# Shaping a minibinder against an anti-sigma factor antagonist

Picture a serine at the very start of a helix, just past an aspartate, with isoleucines and glycines in the turn that follows. That serine was a landmark on our target, an anti-sigma factor antagonist from Dactylosporangium. Every structure and binding verdict here came from computation, and none was measured.

The target sequence: MGDAMVRTTRSGDALVVEVLGPLEAATVGALRSVVLDTIDAQRPAVLTVDLRRVPFMDSIGIGTLVAINNKTRDVGGRMEVRSPSPFVHRLLQVTGLTELFGLPDLPVDAPVSGAGVILPQQ

The starting binder, a 66-residue miniprotein: PERSLKFTREELERIFFGGMPQLKYDILNLNYSEERKRRLIRRVFRNFEELFREVLEEEEEEEEED

Predicted complex (target, then binder):
């Protein structure tokens, strides 16, 4: 309940780590240990951290991603981040970490500006 | 029209508070040159400081408006 949930999927030399829930001080402890141990054990050539289910991240969460990156490189692999939410992507971008995680910088303007909004207006 | 990069004060405080020393430590462990690590740390901390300053300035403007 207070821990982020992690699902790992192995495909050949690749490992996908899906994080479920916020990545922050209260949730990161068990996740960090599990992921780092898995990297040690499996020594993936490519690690993908899927953030699709992560609605929020704090500086401890960012540091955890950096630590995962370090561990992956220590075992000879490379890491990338996939599918960050708009909040998380923005956070990584404003902190200058998108390149480290293989993410593009997004334009300042939202892709849906003006008439394209699908919000109920009634 | 600047809503795409804005964070609330509470979000910034939650993001920033307590975790920056650990983030600094994790950056120092990257396999980069010492100069590159120093530039990255400086950039990350400066960007957070700038975001926080902007939110405080907006709050002051709202509170001083009559």
């Amino acid at each position: 309940m207070g821990d982020a949930m992690v699902r790992t999927t192995r495909s050949g030399d690749a490992l996908v780590v899906e994080v479920l829930g916020p990545l922050e001080a209260a949730t990161v402890g068990a996740l960090r240990s599990v992921v780092l141990d898995t990297i040690d054990a499996q020594r993936p050539a490519v690690l993908t951290v899927d953030l699709r289910r992560v609605p929020f991240m704090d500086s401890i969460g960012i540091g955890t991603l950096v630590a995962i990156n370090n561990k992956t490189r220590d075992v000879g692999g490379r890491m990338e981040v996939r599918s960050p939410s708009p909040f998380v992507h923005r956070l990584l971008q404003v902190t200058g970490l998108t390149e480290l995680f293989g993410l593009p910088d997004l334009p300042v303007d939202a892709p849906v500006s003006g008439a394209g909004v699908i919000l109920p207006q009634q | 029209p600047e809503r795409s990069l804005k964070f609330t004060r509470e979000e910034l405080e939650r993001i920033f508070f307590g975790g920056m020393p650990q983030l600094k430590y994790d950056i120092l462990n990257l396999n980069y040159s010492e100069e590159r690590k120093r530039r990255l740390i400086r950039r990350v901390f400066r960007n957070f400081e700038e975001l926080f300053r902007e939110v405080l300035e907006e709050e002051e403007e709202e509170e001083e408006e009559d």

The prediction could not place this binder on the target with confidence. Each mutant was built on the best design so far, which we will call the reference, and compared with it.

## 1. L5M

With L5M, predicted binding was about equal to that of the reference. Methionine is a more flexible hydrophobic residue than leucine, but with either at this binder loop position, the complex remained uncertain. The starting design stayed the reference.

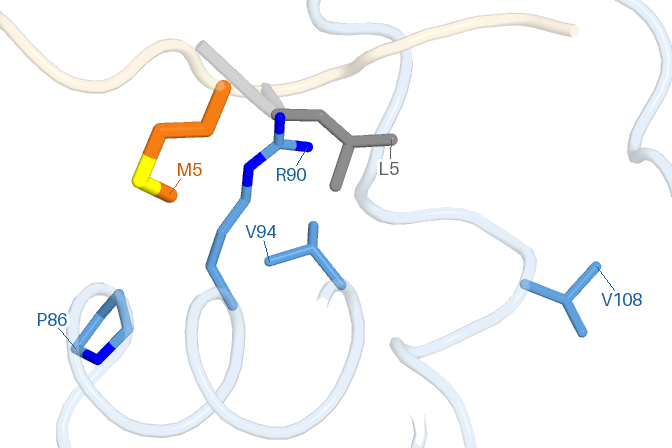
L5M near target Pro86, Arg90 and Val94, with the old side chain in gray, the new one in orange and the target's residues in blue. Throughout, dashed lines are the polar contacts of just the one model drawn; the description keeps to bonds found in a majority of the models.

## 2. R43Q

The R43Q mutant was predicted to be neither a stronger nor a weaker binder. It removed a positive charge from the binder's second helix, but with no reliable pose before or after, we could say little about that charge. Arg43 stayed.

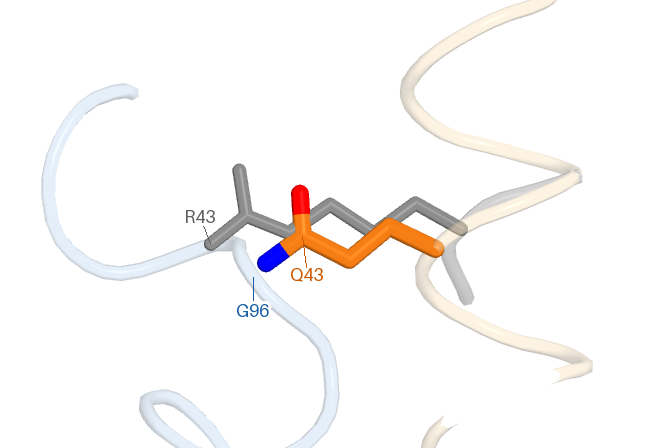
R43Q beside target Gly96.

## 3. E11Q

For E11Q, computed affinity was similar to that of the reference. The neutral Gln11, in the binder's first helix, rested against target Phe87, whereas the glutamate version had no dependable placement. A contact had appeared without a better outcome, and the mutation was not kept.

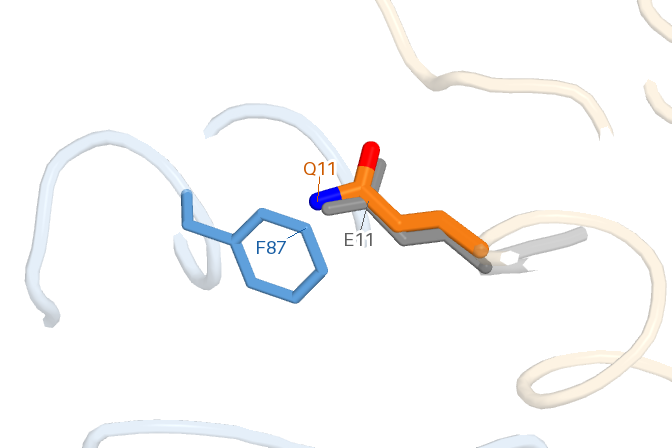
E11Q beside target Phe87.

## 4. N47G

The predicted binding outlook for N47G was positive. The binder now had a pose, with Gly47, in the second helix, just grazing target Val94. So light a touch hardly explains the gain. Perhaps removing the polar asparagine side chain let the helix approach this hydrophobic surface. This mutant became the reference.

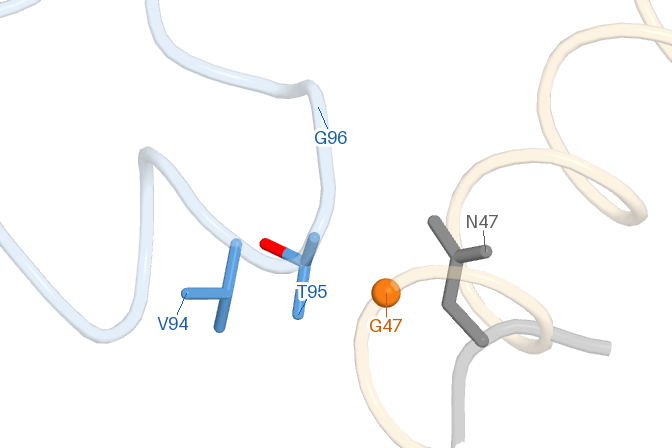
N47G near target Val94, Thr95 and Gly96.

## 5. E57K

The modelled complex suggested that E57K left binding essentially unchanged. This was a full charge reversal farther along the binder's second helix, yet neither glutamate nor lysine held a steady contact with the target, which probably explains the indifference. Glu57 stayed.

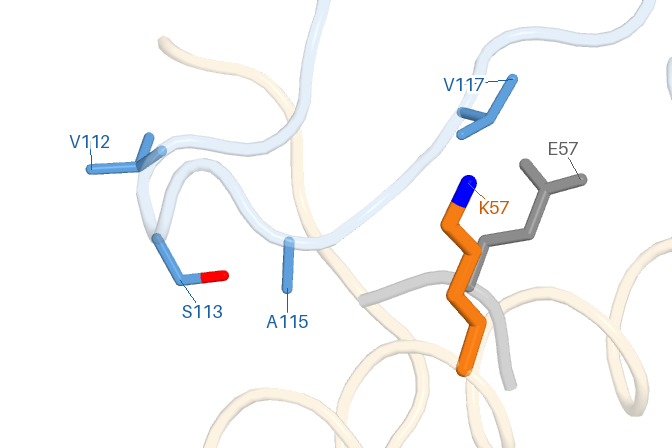
E57K with target Val112, Ser113, Ala115 and Val117.

## 6. I15K/D26Y/V44A

With I15K/D26Y/V44A, predicted binding was better than that of the reference. In the binder's first helix, Ile15 had packed against target Phe56, Asp58, Phe87 and Leu91. Lys15 kept the first two and added a salt bridge to target Glu24, while its backbone still hydrogen-bonded to our landmark serine, Ser59.

Binder Asp26 had lain against target Gly63 and Val66, an awkward place for a charge. Tyr26 covered those and Ala67 as well, and a backbone hydrogen bond linked it to target Asn70. In the second helix, Ala44 sat on target Thr95, as the valine had.

The pose also shifted. Binder Phe48 gained target Ser59 and Ile62, while binder Leu5 left target Pro86 and binder Phe7 left target Phe87 and Arg90. We cannot divide the credit among the mutations, and all three went into the new reference.

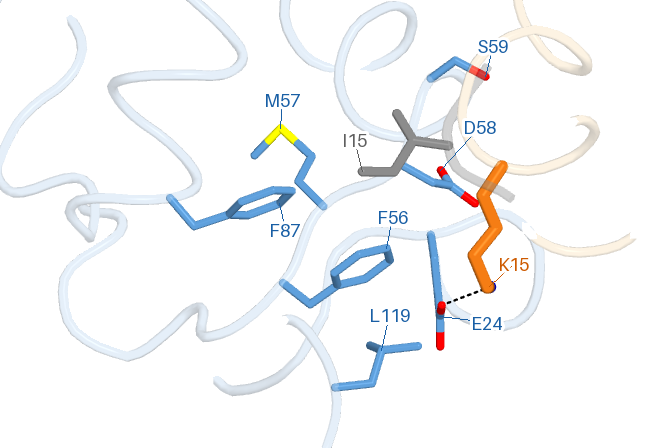
I15K among target Glu24, Phe56, Asp58, Ser59 and Phe87.

## 7. L30T

The L30T mutant was predicted to be a much weaker binder. Leu30, in the loop between the binder's helices, had packed on target Val66 and Leu100. Threonine only brushed target Val66, Asn70 and Arg73, and was probably too short and polar to cover the hydrophobic patch. New contacts from binder Asn31 to target Arg73 and binder Tyr32 to target Leu100 did not compensate. Leu30 stayed.

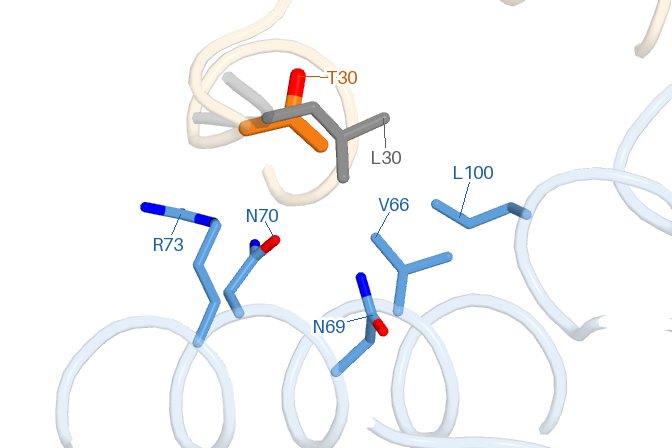
L30T near target Val66, Asn70, Arg73 and Leu100.

## 8. F17M/I27P/Y32W

For F17M/I27P/Y32W, computed affinity was far lower, and the complex could no longer be placed reliably. Binder Phe17, Ile27 and Tyr32 had made only glancing contact with target Ser59, Val66 and Leu100, respectively. The damage may therefore have been to the binder's own fold. Proline in the first helix is a natural suspect, since it lacks a backbone hydrogen-bond donor, but it was never tested alone. The mutant was dropped.

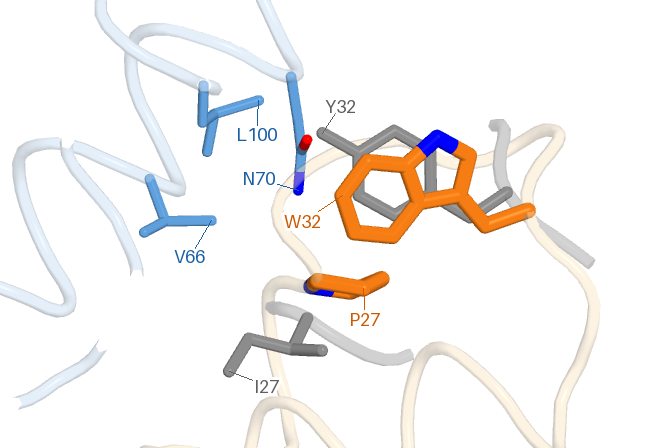
I27P and Y32W laid onto the earlier design's pose, near target Val66, Asn70 and Leu100.

## 9. R36E

The predicted outlook for R36E was negative. Arg36, in the binder's second helix, had formed a salt bridge with target Glu99. Glutamate found no lasting contact, as we might expect when like charges face each other. Binder Arg43 also lost its hydrogen bond to the backbone of target Val94. We kept Arg36.

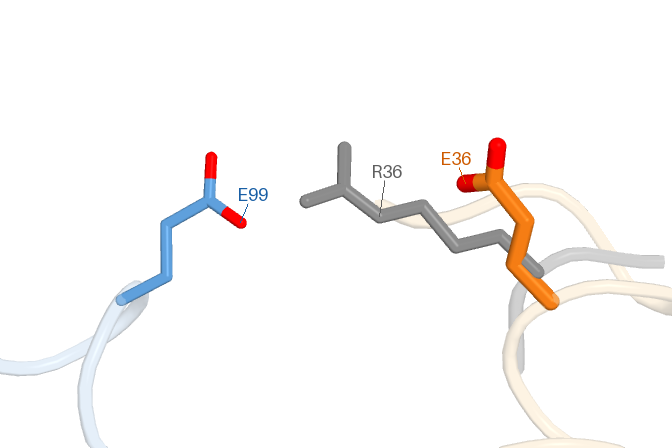
R36E beside target Glu99.

## 10. L23Y

The model suggested that L23Y loosened binding greatly. Leu23, in the binder's first helix, had rested on target Ile62 and Gly63. Tyrosine kept Ile62 but traded Gly63 for target Leu97, and its bulk and hydroxyl may have fitted this close, hydrophobic spot poorly.

Elsewhere, binder Tyr26 gained a hydrogen bond to target Arg32, and binder Ile27 and Leu51 packed on target Val66 and Phe87, respectively. Binder Arg43 lost its bond to the target's Val94 backbone. The additions did not rescue the mutant, and Leu23 stayed.

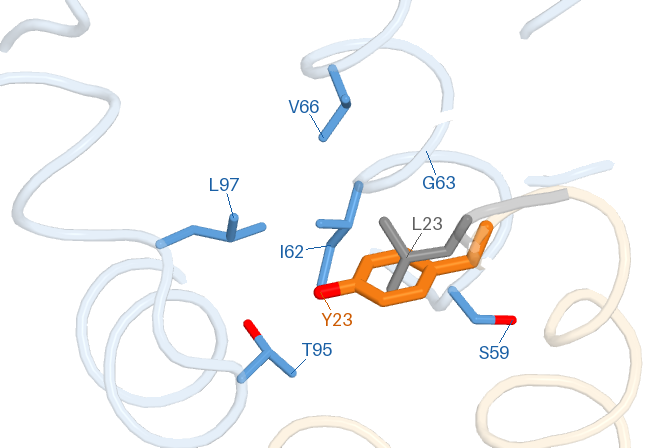
L23Y among target Ile62, Gly63, Val66 and Leu97.

## 11. Y26W/L40R/F48Y

With Y26W/L40R/F48Y, predicted binding was far worse, and no trustworthy pose remained. Binder Tyr26 had covered target Gly63, Val66 and Ala67. In the second helix, Leu40 had packed on target Gly96 and Leu97, and Phe48 on target Ser59, Ile62, Leu91 and Thr95. The mutations brought a larger ring, a charge and a hydroxyl to these mostly nonpolar surfaces. Any of them could have been responsible, and none was kept.

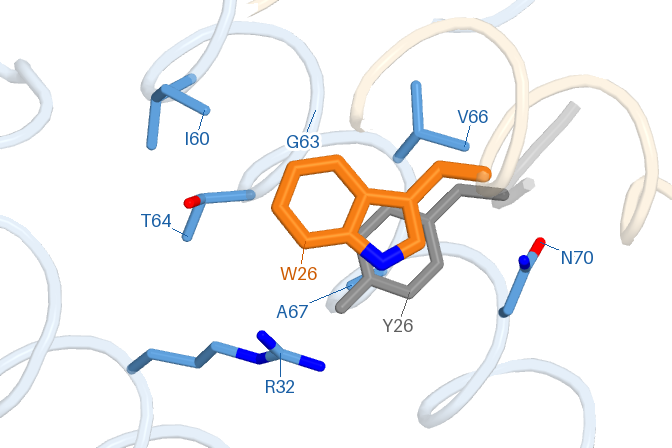
Y26W near target Gly63, Val66, Ala67 and Asn70.

## 12. K15V/G19M/L23H

The K15V/G19M/L23H mutant was predicted to bind far more weakly, again without a credible pose. All three mutations fell along one face of the binder's first helix. Valine could not replace the Lys15 salt bridge to target Glu24. Methionine added bulk where the Gly19 backbone had hydrogen-bonded to target Ser59, and histidine put a polar ring where Leu23 had met target Ile62 and Gly63. These plausible causes could not be separated, and the reference stood.

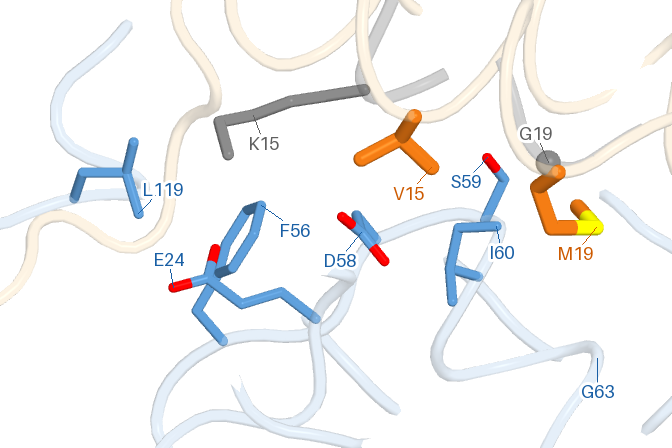
K15V and G19M laid onto the earlier design's pose, near target Glu24, Phe56, Asp58 and Ser59.

## 13. F16R

For F16R, computed affinity was lower. Phe16, in the binder's first helix, had only skimmed target Ser59, and arginine made no stable contact. But look next door: binder Lys15 lost its backbone hydrogen bonds to Ser59, and farther away, binder Arg43 lost its bond to the target's Val94 backbone.

Binder Lys15 did gain a salt bridge to target Asp58, binder Phe48 reached that same aspartate, and binder Leu51 met target Phe87. Even so, the mutant was dropped. The phenylalanine may have helped hold its helix in position against the serine.

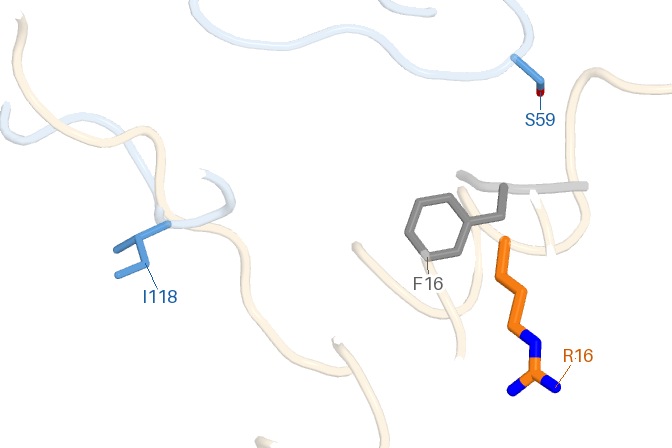
F16R near target Ser59 and Ile118.

## 14. F48L

The predicted outlook for F48L was positive. Phe48, in the binder's second helix, had touched target Ser59, Ile62, Leu91 and Thr95, whereas leucine kept only Thr95. Why would less contact help? The pose shifted, binder Leu51 packed on target Phe87, and binder Glu54 formed a salt bridge with target Arg90. The smaller side chain may have let this end of the helix settle more favorably. This mutant became the reference.

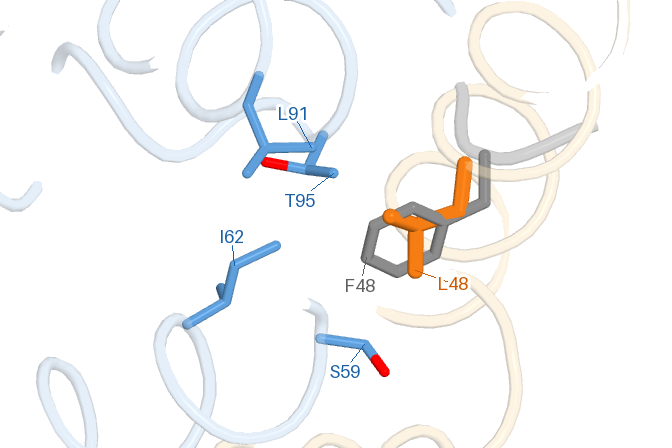
F48L among target Ser59, Ile62, Leu91 and Thr95.

## 15. L30A

The modelled complex suggested that L30A loosened binding. Alanine in the binder's loop gave up the leucine's packing on target Val66 and Leu100, and only grazed target Asn70. As the pose shifted, binder Leu23 picked up Val66 and binder Tyr32 picked up Leu100. However, binder Arg36 lost its salt bridge to target Glu99, and binder Leu40 left target Gly96 and Leu97. Alanine and threonine had both fallen short, suggesting that this position needed hydrophobic reach. Leu30 stayed.

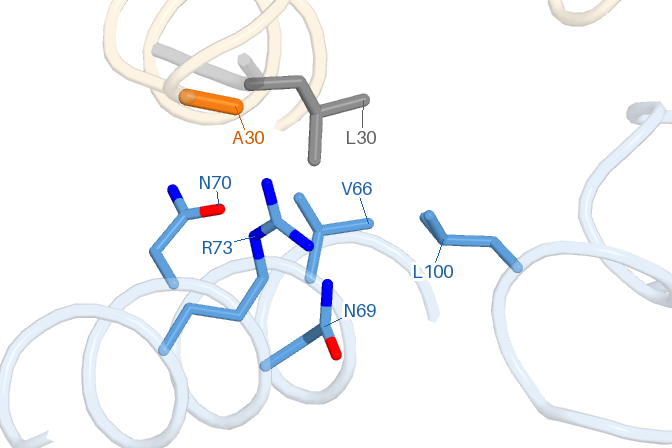
L30A near target Val66, Asn70 and Leu100.

## 16. A44G

With A44G, predicted binding was worse than that of the reference. Ala44, in the binder's second helix, had packed on target Thr95, which glycine scarcely reached. Binder Leu51 also lost target Val94, and a new contact between binder Lys6 and target Pro120 did not make up the difference. The alanine's methyl group probably supplied both packing and helix stability, and we kept it.

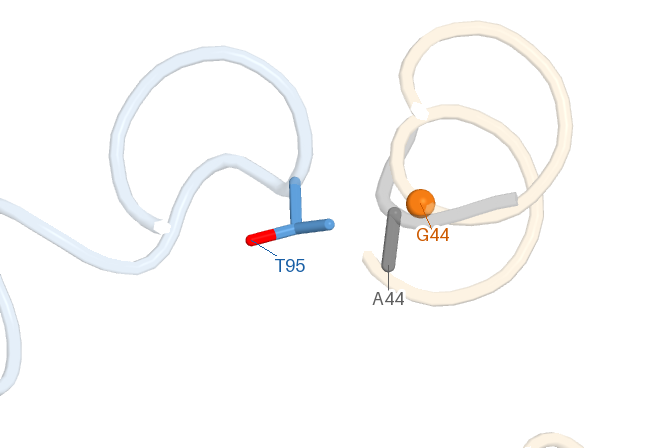
A44G beside target Thr95.

## What this target wants from a binder

The best design was the reference from mutant 14, carrying I15K/D26Y/V44A/N47G/F48L. Its predicted binding was far better than that of the starting design, and its interface was modelled with confidence.

Its sequence: PERSLKFTREELERKFFGGMPQLKYYILNLNYSEERKRRLIRRAFRGLEELFREVLEEEEEEEEED

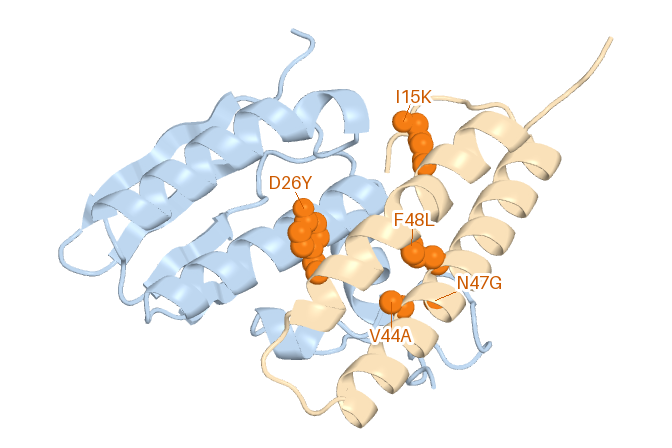
The whole final complex, with the target in pale blue, the binder in pale orange and the side chains that differ from the start as orange spheres.

So, back to the serine. The predictions favored a first helix lying close enough for the backbone at binder Lys15, Phe16 and Gly19 to hydrogen-bond to target Ser59. Beyond it, they favored hydrophobic cover: binder Leu23 on target Ile62 and Gly63, the binder's Tyr26 ring over target Gly63, Val66 and Ala67, and binder Leu30 reaching target Val66 and Leu100.

Along the binder's second helix, they favored modest side chains near target Val94 and Thr95: glycine at 47, alanine over glycine at 44, and leucine over phenylalanine at 48. Binder Leu40 covered target Gly96 and Leu97, and binder Leu51 packed among target Phe87, Arg90, Leu91 and Val94, though neither was tested alone.

Complementary charges bordered this core, with binder Lys15 meeting target Glu24, binder Arg36 meeting target Glu99, and binder Glu54 meeting target Arg90. Of these, only the Arg36 pairing was probed by a single mutation. Binder Arg43 added a hydrogen bond to the backbone of target Gln93.

The predictions argued against a short side chain at binder position 30, tyrosine at 23, arginine at 16 and a negative charge at 36. Proline in the first helix and polar groups in the hydrophobic core also deserve caution, although that evidence came largely from combined mutations.